Researcher: The target is a bacterial DUF2203 family protein.

Its sequence is: MRVFTLKEARDLLVKIKPIAEDIRHKKEELRNLYEELNAQEDELEQMYVKTRIKELEAQIKRHLARIEELGGVIKGLDPLLVDFLSEHNGRYIWLCWKEDEETIMYWHELNEGFAGRRPVEELEESETLF

The starting minibinder is: DDASEQERELREAIRKFYKINYVFSGLIYRYNNGDINDEEFDKRAEAFKRAASEFIKELAKILKSL

Modeller: Every structure and every change in binding described here is predicted, not measured.

Researcher: The first mutant changes K to A at position 16 and K to H at position 19, both in the binder's first helix. How does it fare?

Modeller: It comes out far behind the start in the prediction. Originally, binder K16 rests against target L44, while K19 lies against target E45 and Y48 and forms a salt bridge with E45. The mutant has no reliable pose, perhaps because the shorter side chains give up both reach and positive charge.

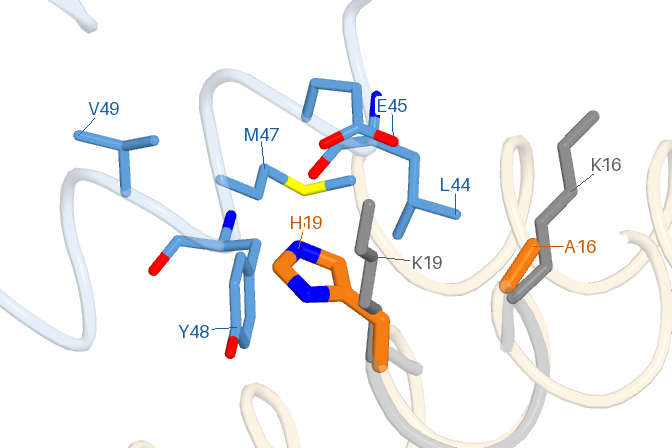
K to A at position 16 and K to H at position 19, overlaid on the earlier pose, with old side chains gray, new ones orange and target residues, including L44, E45 and Y48, blue. Here and below, any dashes link polar atoms that lie close in one sampled model; a bond that most other predictions lack is treated as absent in the text.

Researcher: What about K to L at position 16 with Y to Q at position 22?

Modeller: Predicted binding is much weaker than at the start, and the binder's placement becomes uncertain. Its Y22 had covered target Y48, T51 and R52. Leucine could plausibly suit target L44, so I suspect the missing aromatic ring, though the replacements aren't tested separately.

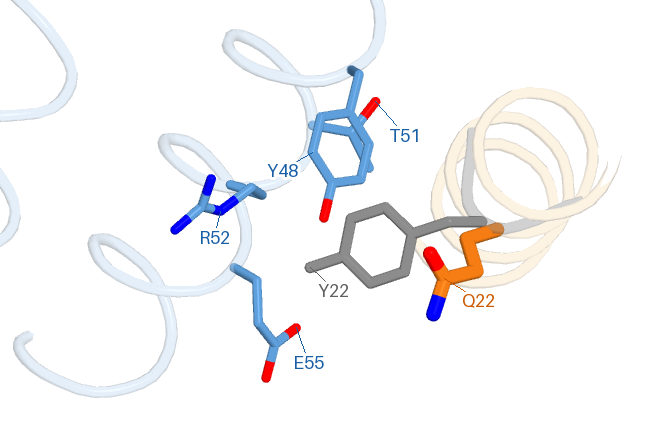
Y to Q at position 22, overlaid on the earlier pose beside target Y48, T51 and R52.

Researcher: And K to R at position 16, with R to K at position 44 in the second helix?

Modeller: Predicted binding is about unchanged, so the start remains the best design so far. Binder R16 keeps the contact with target L44 and adds salt bridges to D42 and E45. Binder position 44 has no steady partner either way. Elsewhere, binder A51 meets target M47, while binder R30 loses its bridge to target E55. New charge pairs need not bring a net gain.

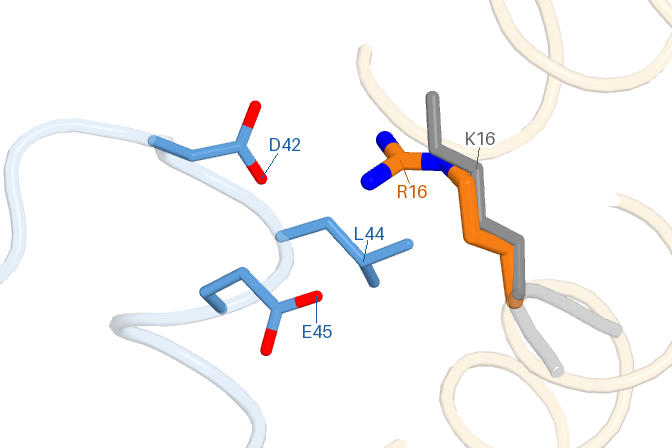
K to R at position 16, with target D42, L44 and E45.

Researcher: Next is K to M at position 19 with A to R at position 47.

Modeller: That is a far poorer predicted binder, with no dependable pose. Methionine cannot keep the salt bridge to target E45. Binder A47, in the second helix, only grazed target E43 and M47, and arginine may be too large there.

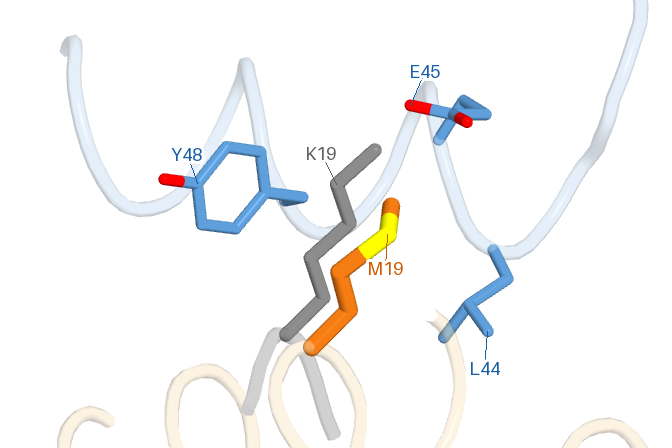
K to M at position 19, with target L44, E45 and Y48.

Researcher: What happens with A to G at position 47 and F to Y at position 48?

Modeller: The mutant falls far behind the start in the prediction. Both original residues lightly touched target M47, and the new contacts can't be established. Glycine may destabilize the helix, or tyrosine's hydroxyl may sit badly in nonpolar surroundings.

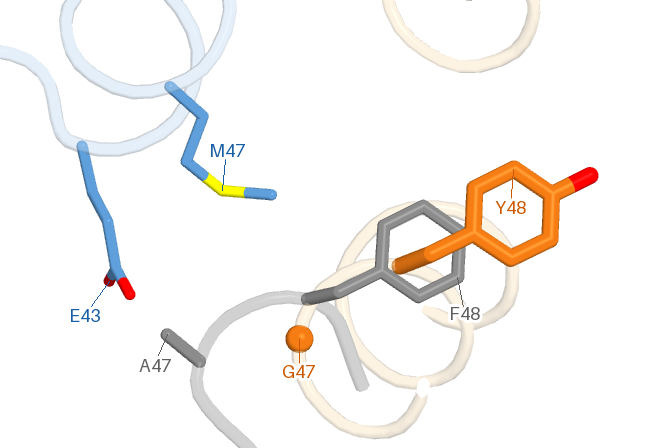
A to G at position 47 and F to Y at position 48, with target E43 and M47.

Researcher: How about Y to R at position 18 and R to V at position 50, one in each helix?

Modeller: Predicted binding is far weaker, and no clear pose emerges. Binder Y18 only brushed target Y48, while binder R50 formed a salt bridge with target E43. Valine cannot supply that charge, which may be part of the cost.

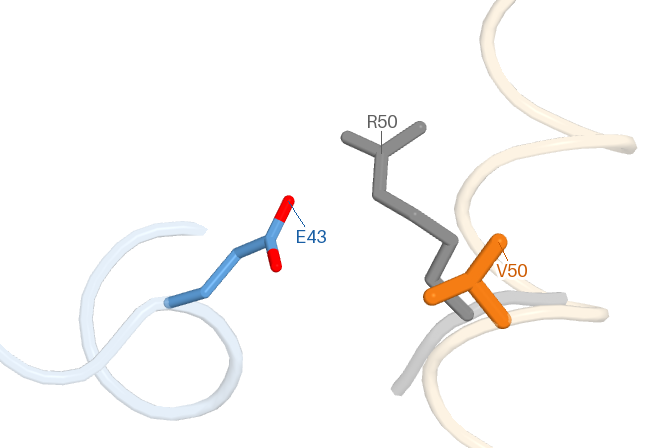
R to V at position 50, overlaid on the earlier pose beside target E43.

Researcher: Suppose K to M at position 19 comes with A to L at position 47.

Modeller: This too is a much poorer predicted binder than the start, and it can't be placed reliably. The charge facing target E45 is gone, and a larger residue replaces the alanine near target E43 and M47. Every replacement of binder A47 so far accompanies a large loss, though never as the only change.

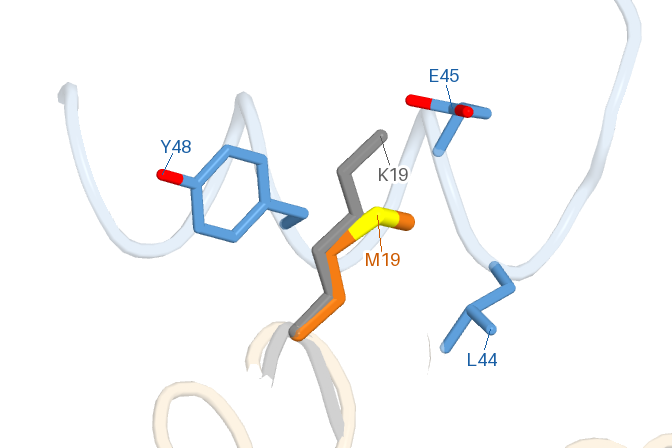
K to M at position 19, beside target L44, E45 and Y48.

Researcher: And Y to V at position 22 with R to F at position 50?

Modeller: The prediction puts it far behind, with the pose unresolved. Valine probably cannot span target Y48, T51 and R52 as tyrosine did, and phenylalanine offers target E43 no charge to pair with.

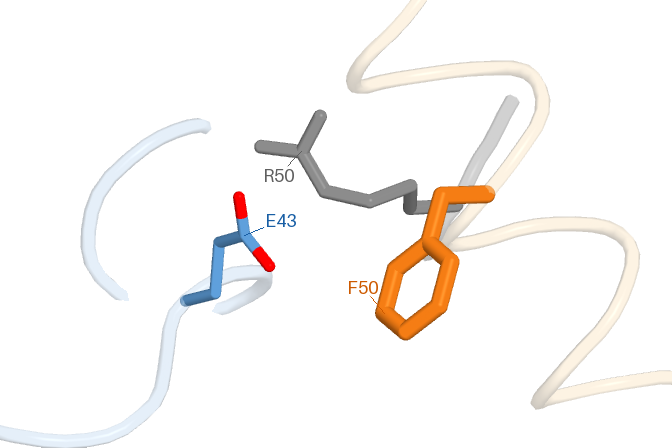
R to F at position 50, overlaid on the earlier pose near target E43.

Researcher: What does Y to I at position 22 do alongside G to S at position 26, a helical turn along?

Modeller: Predicted binding is weaker than at the start. Binder I22 still meets target Y48 but loses T51 and R52, suggesting that the ring's breadth matters. Binder S26, like the glycine, hardly reaches target T51. The bridge from binder R30 to target E55 also disappears.

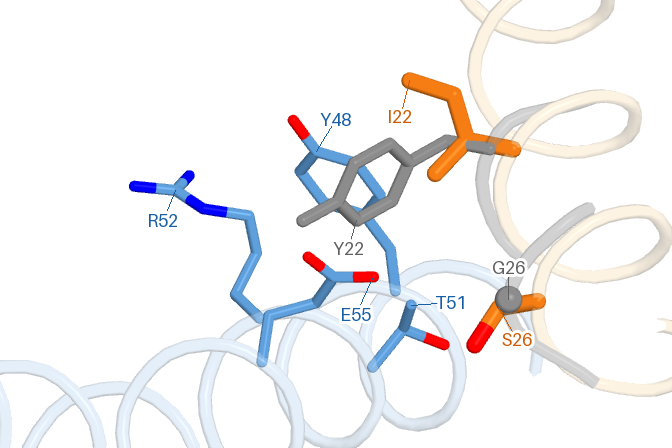
Y to I at position 22 and G to S at position 26, with target Y48, T51, R52 and E55.

Researcher: Then I to V at position 20 with Y to L at position 22?

Modeller: It is a far poorer predicted binder, without a trustworthy pose. Binder I20 sat against target L44, and binder Y22 against target Y48, T51 and R52. Both replacements are hydrophobic but smaller, so they may leave those surfaces poorly covered.

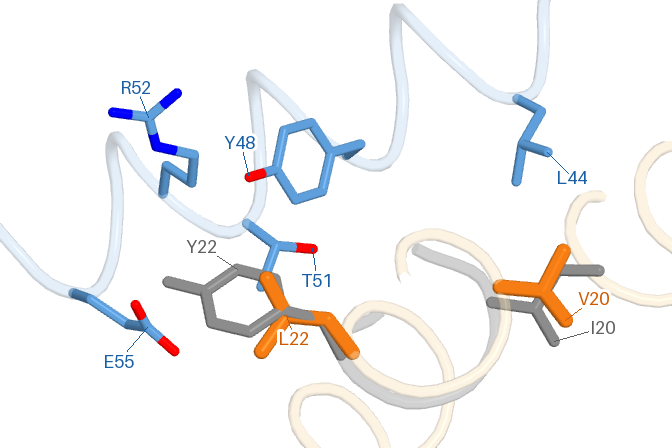
I to V at position 20 and Y to L at position 22, with target L44, Y48, T51 and R52.

Researcher: How does K to F at position 19 fare with R to Y at position 44?

Modeller: Much weaker binding is predicted, and the new contacts are uncertain. Binder R44 had no steady partner, so suspicion falls on position 19, where a rigid, uncharged ring replaces a flexible lysine beside target E45 and Y48.

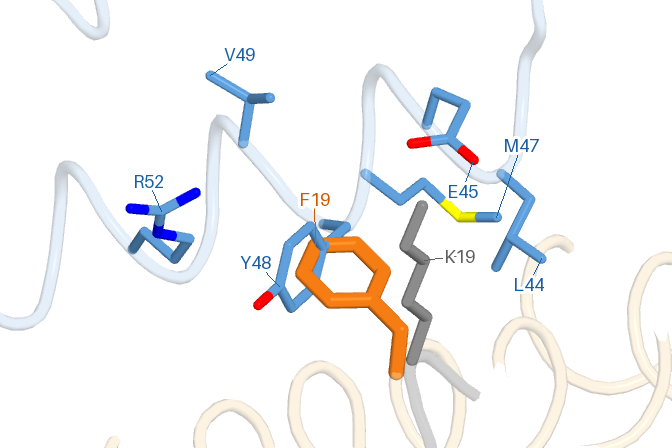
K to F at position 19, overlaid on the earlier pose near target L44, E45 and Y48.

Researcher: What about K to A at position 19 and Y to P at position 22?

Modeller: It lands far behind in the prediction, with no settled pose, so the start is still the best design so far. The side chains that covered target E45, Y48, T51 and R52 are cut away, and proline, lacking a backbone hydrogen-bond donor, probably distorts the first helix.

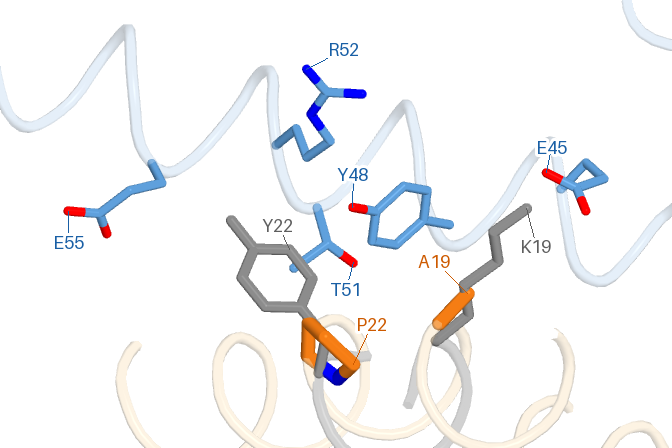
K to A at position 19 and Y to P at position 22, overlaid on the earlier pose near target E45, Y48, T51 and R52.

Researcher: And R to D at position 44 with F to W at position 48?

Modeller: This comes out ahead in the prediction, and both replacements are carried forward. The contacts don't explain why. Binder position 44 still has no steady partner, W48 only skims target M47 as phenylalanine did, and binder R30 loses its bridge to target E55.

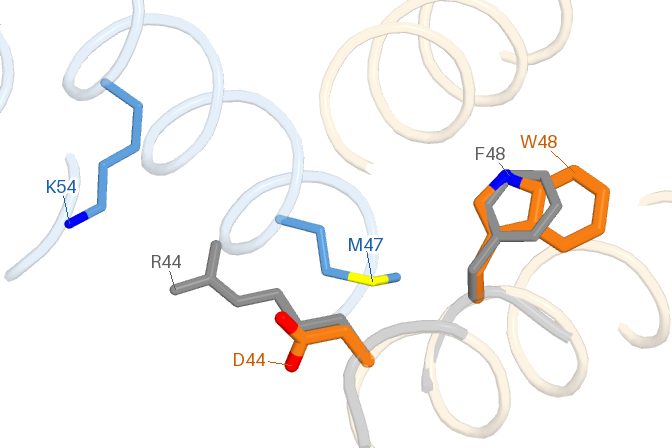
R to D at position 44 and F to W at position 48, with target M47 and K54.

Researcher: On that design, what comes of K to M at position 19 and R to K at position 50?

Modeller: The prediction is about level with the best design so far, so neither is kept. Binder M19 loses the salt bridge but lies against target L44, E45 and Y48, while K50 retains only a faint contact with target E43. Binder R15 now bridges to target E45, and W48 settles against target M47, which may compensate. So K19 and R50 are replaceable here, and the earlier losses with methionine may reflect position 47 or the different background.

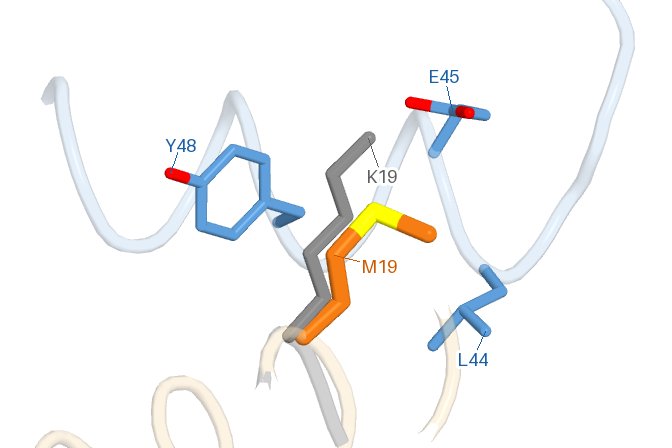
K to M at position 19, near target L44, E45 and Y48.

Researcher: Next is I to L at position 20 with A to L at position 51.

Modeller: That is a better predicted binder, and it becomes the best design so far. Binder L20 keeps the contact with target L44. In the second helix, L51 reaches target E43 as well as the L44 that alanine touched, and binder A47 now rests on target M47. Fuller hydrophobic packing around target L44 is a plausible reason, though neither leucine can be credited alone.

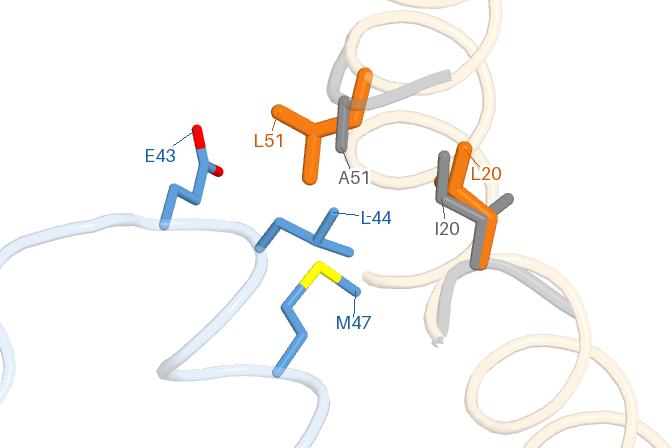
I to L at position 20 and A to L at position 51, with target E43, L44 and M47.

Researcher: What about G to T at position 26 and R to L at position 30, in the first helix?

Modeller: Predicted binding is stronger than for the best design so far, and both are kept. Where glycine scarcely met target T51, binder T26 sits against T51 and E55. Binder L30 keeps arginine's contact with target K54 and adds E55, probably against the nonpolar stems of those side chains. Elsewhere, binder D35 in the loop touches target A58 and bridges to R62, binder D44 bridges to target K54, and binder K19 loses a contact with target L44. The gain may come from gripping more of the target helix.

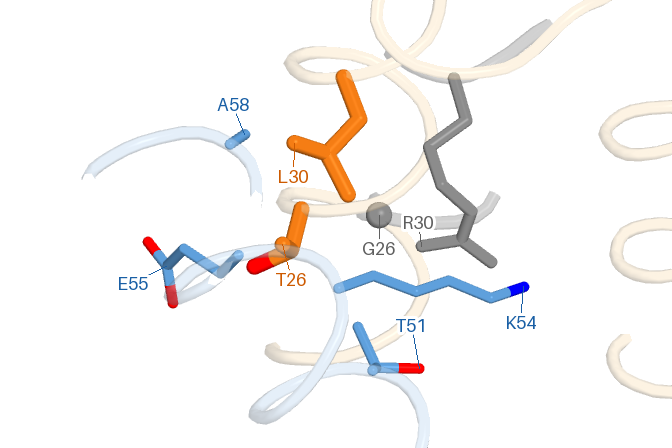
G to T at position 26 and R to L at position 30, with target T51, K54, E55 and A58.

Researcher: Which design is best overall?

Modeller: That one, a far better predicted binder than the start, with a confidently modelled interface. It carries the new residues L20, T26, L30, D44, W48 and L51.

Its sequence is: DDASEQERELREAIRKFYKLNYVFSTLIYLYNNGDINDEEFDKDAEAWKRLASEFIKELAKILKSL

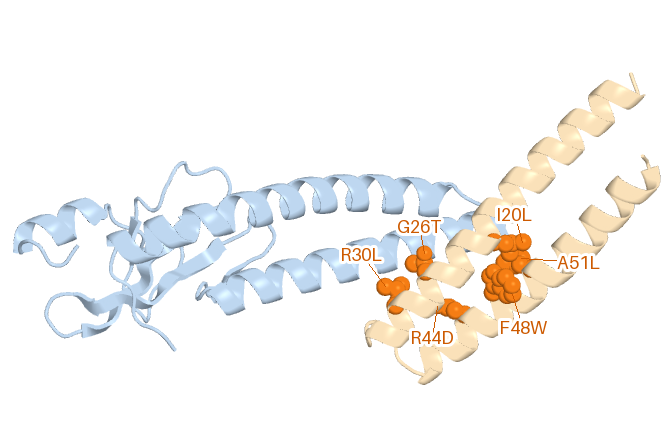
The whole final complex, with the target pale blue, the binder pale orange and side chains that differ from the start as orange spheres.

Researcher: So what does this target want from a binder?

Modeller: The predictions favor hydrophobic cover along its helix. Target L44 and M47 take the binder's L20, V23, small A47, W48 and L51, with a long side chain such as lysine or arginine at position 16. Binder Y18 and K19 lie against target Y48. Position 22 favors tyrosine, which spans target Y48, T51 and R52 and, in the final model, hydrogen-bonds to E55. Binder T26 and L30 extend the packing over target T51, K54 and E55.

Complementary charges border this patch: binder K19 with target E45, R50 with target E43, E40 and D44 with target K54, and D35 with target R62. Some salt bridges appear dispensable when other contacts remain.

Because replacements come in pairs, individual effects are inferred. With that caution, the predictions favor keeping binder Y22 and A47, and avoiding short or ring-shaped residues at position 19, hydrophobic ones at position 50, and new glycines or prolines within the helices.